The target is a nuclear transport factor 2 family protein from Enterobacteriaceae.

Target sequence: MEGALAGVVERYLTMWAGGNSGVVPGLYHPAATLYAPGHCICTGEQDIGAQLSGYRASFADSETQLHHLIVRKDPHEPIRLSLRWSLLTWHDGYGKFGAPTRKPISITGISQLELRDGLIFREYLGIDELAIWSQIVN

Starting nanobody, numbered sequentially along the chain: QVQLVESGGGLVQAGGSLRLSCAASGITLRYLILAWYRQDPGKQRALVARIQLNIPPIYDDSVKGRFTISRDNAKNTVHLQMNSLKPEDTAVYYCNALSREEFRFYWGQGTQVTVSS

Every structure and outcome here is a model's prediction, and none comes from a lab measurement.

## Mutant 1: R50N + F103I

The starting nanobody is the first reference. Its R50, in CDR2, rests on target W90 and forms a salt bridge with D92, close to the positive R102. Its F103, in CDR3, covers target strand residues T64, Q65, S86, L87 and L88. Is any binding penalty expected from R50N + F103I?

Prediction: Yes, a large one. The model cannot place this mutant reliably, so its contacts are unknown. Losing a charge and an aromatic ring together may remove too much support, though the blame cannot be divided.

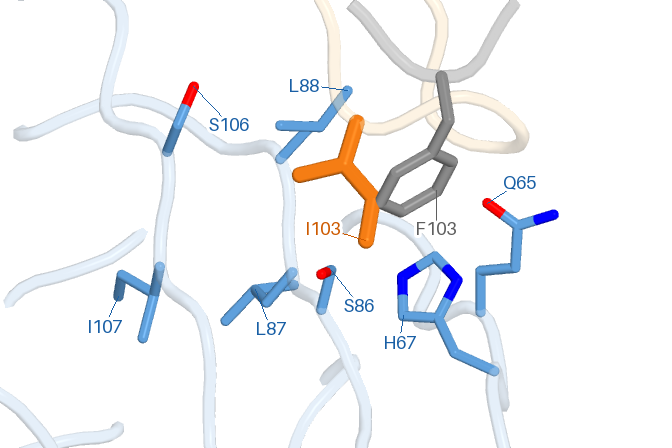
F103I laid onto the reference pose near target Q65, S86, L87 and L88, with the old side chain gray, the new one orange and target residues blue. The close-ups each come from a single predicted structure, whose polar contacts are dashed; the text follows the consensus of the predictions, so the two can differ.

## Mutant 2: L98M

Binder L98, in CDR3, lies against target L88 and W90. Claim: L98M is predicted to bind better than the reference. Agree or disagree?

Prediction: Agree. M98 touches the same two residues, so the contacts alone do not explain the gain. Flexible, unbranched methionine may settle more comfortably on this hydrophobic patch. L98M joins the reference.

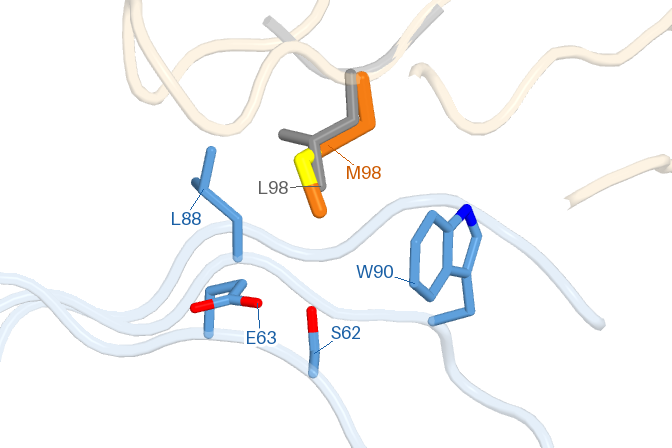
L98M beside target E63, L88 and W90.

## Mutant 3: R50K + F103W

Binder R50 engages target W90 and D92, while F103 now spans target E63 to Q65 and S86 to L88. Would you expect R50K + F103W to destabilise the complex?

Prediction: Yes, it is likely much less stable. K50 stays positive but only grazes W90 and D92. W103 keeps most of the old contacts and hydrogen-bonds to S86, and binder F105 reaches target I105. The lost salt bridge makes the shorter lysine a plausible culprit, but neither mutation is tested alone.

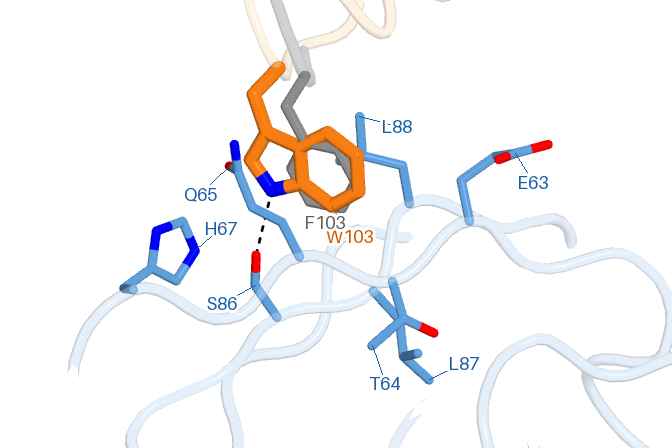
F103W among target E63, T64, Q65, S86, L87 and L88.

## Mutant 4: R50W + F103L

The reference still has R50 at target W90 and D92, and F103 across the target strands. Does R50W + F103L carry a predicted binding penalty?

Prediction: Yes, a severe one. No trustworthy docked arrangement emerges. Tryptophan cannot form a salt bridge and leucine offers less flat surface than phenylalanine, so either or both could be responsible.

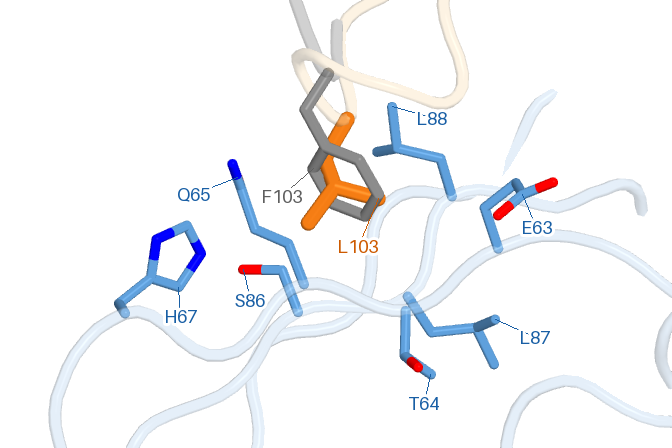
F103L superimposed on the reference pose, near target E63, Q65, S86 and L88.

## Mutant 5: R100G

Binder R100, in CDR3, lies along target E63 and forms a salt bridge with it. Claim: R100G is the better binder in the model. Agree or disagree?

Prediction: Disagree; it is expected to bind worse. G100 hardly meets E63. Without a side chain it supplies neither charge nor packing, which probably accounts for the loss. Glycine may also loosen the loop.

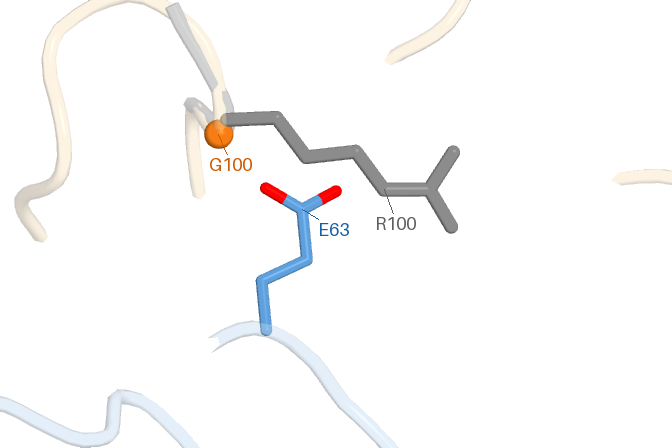
R100G next to target E63.

## Mutant 6: I58R + R100K

Binder I58, in CDR2, only brushes target R102, and binder R100 pairs with target E63. Would you expect I58R + R100K to destabilise the complex?

Prediction: Yes, stability likely falls. K100 preserves both the packing and the salt bridge with E63. R58 brings a positive charge near target R102, while binder R50 is no longer close to that residue. Repulsion at position 58 is a reasonable suspect, although a cost from the lysine cannot be excluded.

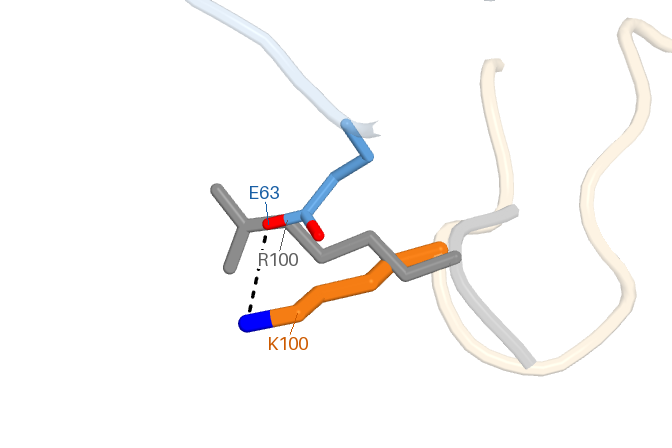
R100K next to target E63.

## Mutant 7: F105Y

Binder F105, in CDR3, sits against target L88, W90 and P104. Is any binding penalty expected from F105Y?

Prediction: Yes, there is a penalty. Y105 keeps all three contacts and adds hydrogen bonds to the backbone of target T89 and I105, so on contacts alone it looks like a gain. One possibility is that those bonds do not repay the cost of stripping water from a hydroxyl in a hydrophobic site.

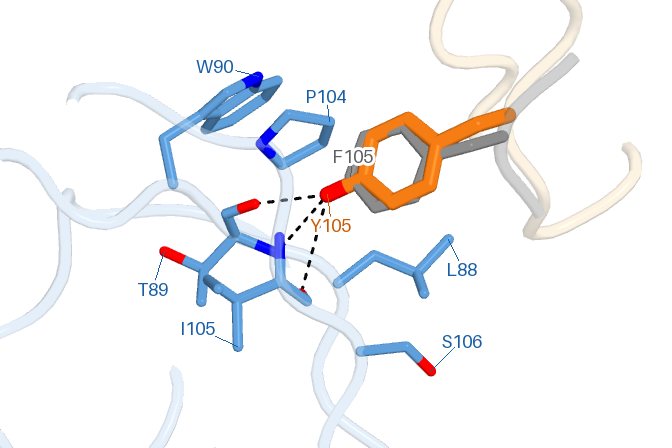
F105Y with target L88, T89, W90, P104 and I105.

## Mutant 8: L29V

Binder L29, in CDR1, makes no lasting contact with the target. Claim: L29V is predicted to outperform the reference. Agree or disagree?

Prediction: Agree, it is expected to bind better. V29 also stays off the target. Elsewhere, binder F105 gains contact with target I105, and binder Q44 loses contact with target N138. These shifts offer no clear explanation, and the effect may be indirect, through the shape of CDR1. L29V is carried forward with L98M.

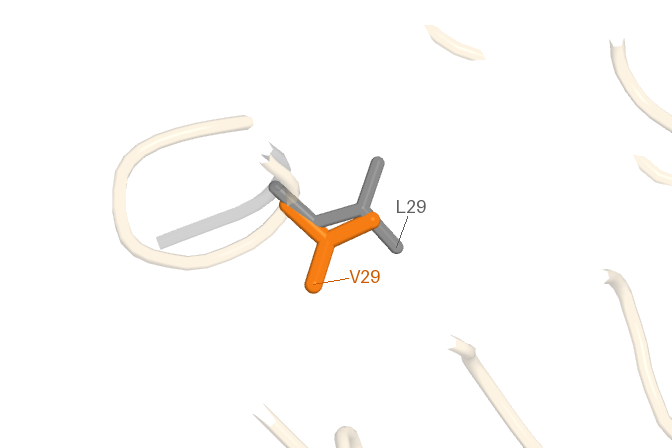
L29V, with no target residue near enough to be drawn.

## Mutant 9: Q52R + I55K

Neither Q52 nor I55, both in the binder's CDR2, consistently touches the target. Would you expect Q52R + I55K to destabilise the complex?

Prediction: No, the complex is likely stabilised. R52 and K55 each form a salt bridge with D61, in a target loop, and binder R50 now pairs with D61 too. Binder M98 reaches target E63, and Q44 regains target N138. Surrounding a previously unpaired aspartate with positive groups probably drives the gain, though each mutation's share is unknown. Both enter the reference.

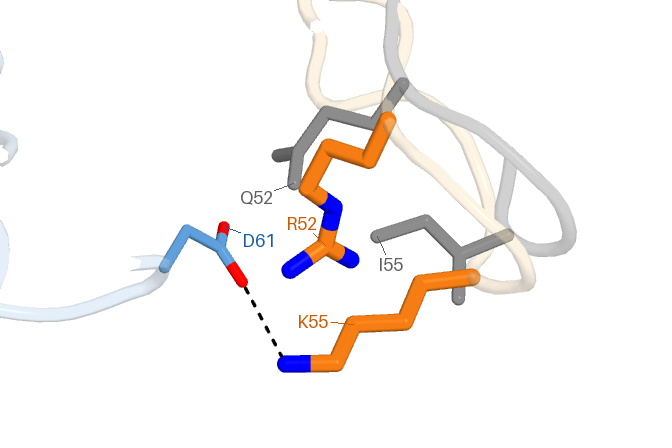
Q52R + I55K beside target D61.

## Mutant 10: R50S

Binder R50 now bridges target D61 and D92 while resting on W90, still near R102. Does R50S bring a predicted binding penalty?

Prediction: Yes, a heavy one. S50 has no persistent contact with the target. Binder R52 picks up W90 and a salt bridge with D92, but that does not rescue the mutant. This single mutation suggests that R50's reach and charge are worth much more than any repulsion from target R102 costs.

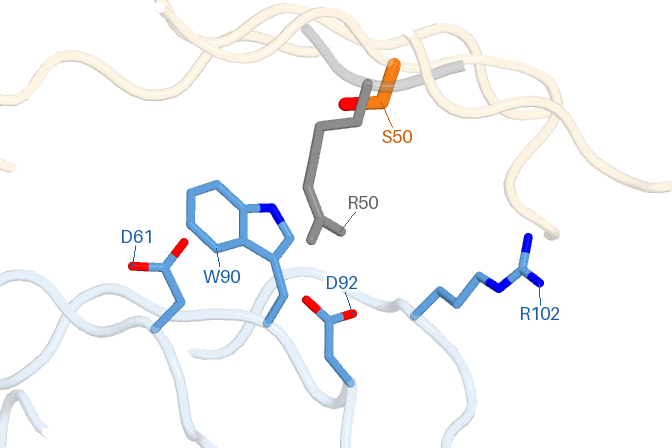
R50S with target D61, W90, D92 and R102.

## Mutant 11: F103L

Binder F103 covers target E63 to Q65 and S86 to L88. Claim: F103L alone gives a better predicted binder. Agree or disagree?

Prediction: Disagree; it is modelled as weaker. L103 retains only Q65 and L88. Leucine is hydrophobic, but apparently too small to span the neighbouring strands as the flat ring does.

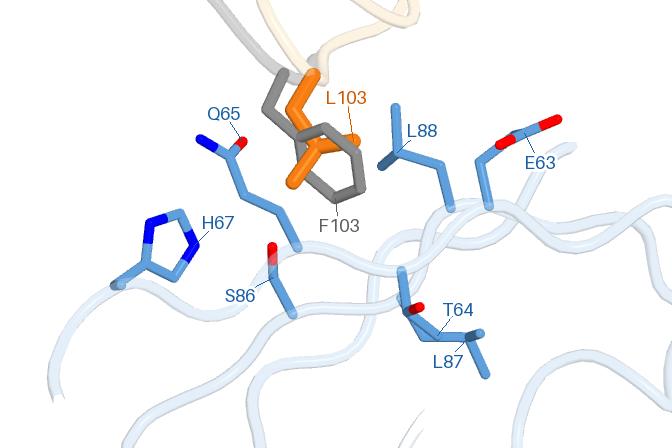
F103L among target E63, T64, Q65, S86, L87 and L88.

## Mutant 12: F105L

Binder F105 contacts target L88, W90, P104 and I105. Would you expect F105L to destabilise the complex?

Prediction: Yes, and probably by a wide margin. L105 keeps L88, P104 and I105 and adds S106, but loses W90. The wider interface shifts as well. Binder Q44 lets go of target V137 and N138, and R50 loses its bridge to D61. New contacts from binder Y37 to target K103, and from binder R50 and D60 to target R102, do not compensate. Together with F105Y, this suggests that the site prefers an aromatic ring with no polar group.

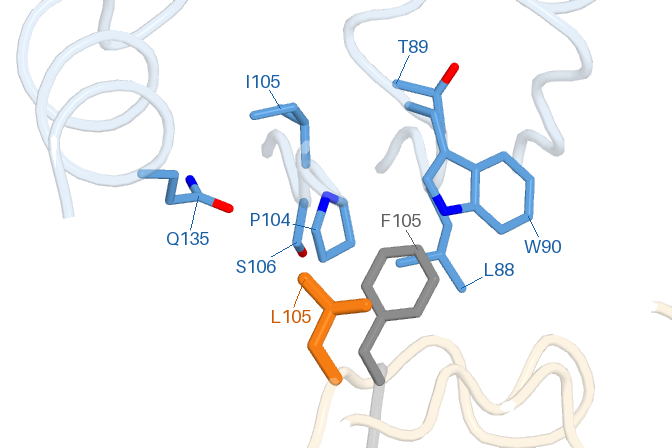
F105L with target L88, W90, P104, I105 and S106.

## Mutant 13: R50W

Binder R50 touches target W90 and pairs with both D61 and D92. Is any binding penalty expected from R50W alone?

Prediction: Yes, a large one. W50 lies against W90 and D92, but both of the position's salt bridges are gone. Bulk seems to be no substitute for charge. Since the lysine-containing mutant also fares badly, arginine's length and broad charged tip may matter too.

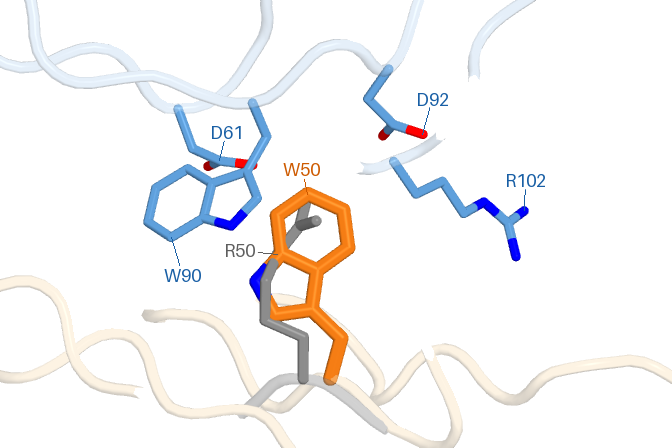
R50W with target D61, W90, D92 and R102.

## Mutant 14: R100W

Binder R100 both leans on target E63 and pairs with its charge. Claim: R100W is predicted to bind better than the reference. Agree or disagree?

Prediction: Disagree; it is expected to bind far worse. W100 still touches E63, but without a salt bridge. As with glycine, the missing charge is a likely cause, and a bulky ring against a carboxylate may add to the cost.

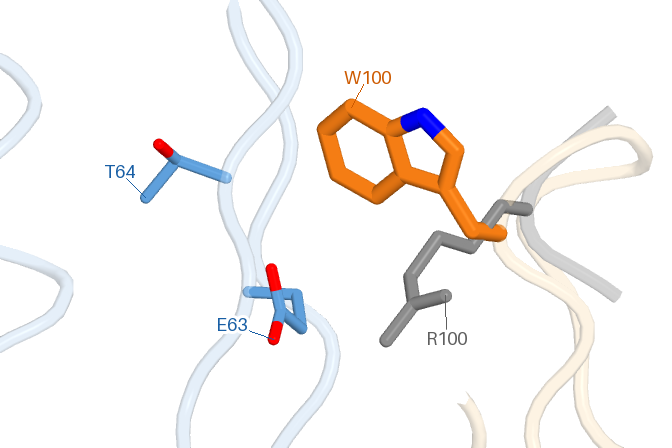
R100W beside target E63 and T64.

## Mutant 15: F103R

Binder F103 lies across the target strands carrying E63 to Q65 and S86 to L88. Would you expect F103R to destabilise the complex?

Prediction: Yes, it is likely destabilised. R103 touches only Q65 and H67, leaving the S86 to L88 strand. A new hydrogen bond from the backbone of binder R100 to target Q65 does not make up for this. As with leucine, the likely problem is reduced coverage of the strands.

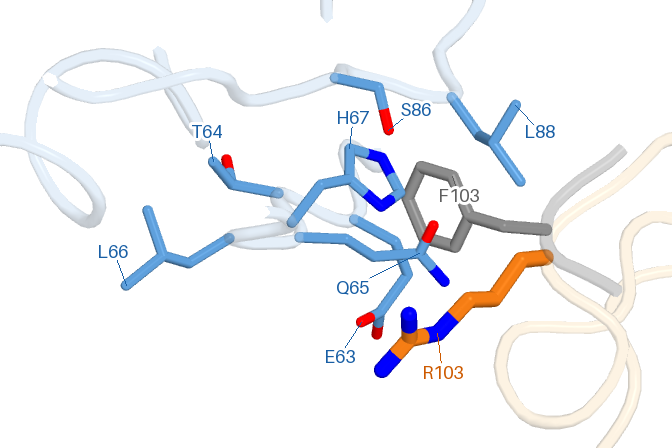
F103R with target E63, Q65, H67, S86 and L88.

## What this target wants

The best design is mutant 9, which carries L29V + Q52R + I55K + L98M. It is predicted to bind far better than the starting nanobody, with a confidently modelled interface.

Final sequence: QVQLVESGGGLVQAGGSLRLSCAASGITVRYLILAWYRQDPGKQRALVARIRLNKPPIYDDSVKGRFTISRDNAKNTVHLQMNSLKPEDTAVYYCNAMSREEFRFYWGQGTQVTVSS

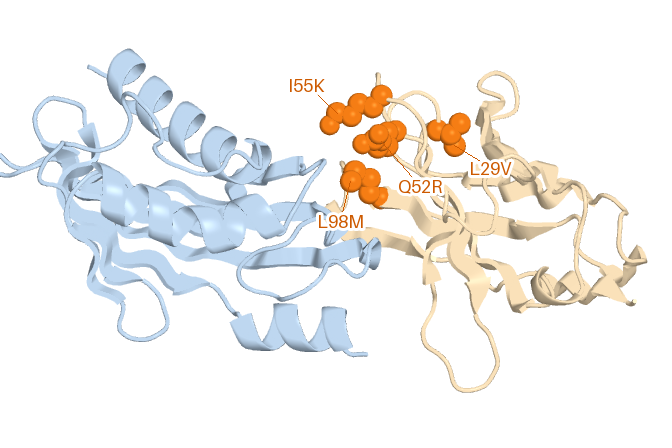
The final complex, with the target pale blue, the binder pale orange and the side chains that differ from the start as orange spheres.

The predictions favor a hydrophobic centre over target L88, W90 and P104. It is formed by methionine at binder position 98 and phenylalanine at 105, with another phenylalanine at 103 spanning the adjacent strands. Binder I33, Y37, Q44, L47 and W107 also contact the target, but are never varied. Away from the interface, valine is preferred to leucine at binder position 29, for unclear reasons.

Around that centre, the predictions favor positive side chains facing the target's acidic residues: binder R50 at D61 and D92, the R52 and K55 pair at D61, and R100 at E63. Every mutant that replaces R50 is predicted to be far worse.

The changes to avoid, by these predictions, are removing the charge at binder position 50 or 100, swapping either phenylalanine for a non-aromatic side chain, and adding a hydroxyl at 105. Extra positive charge near target R102 may also hurt, although that evidence comes only from a double mutant.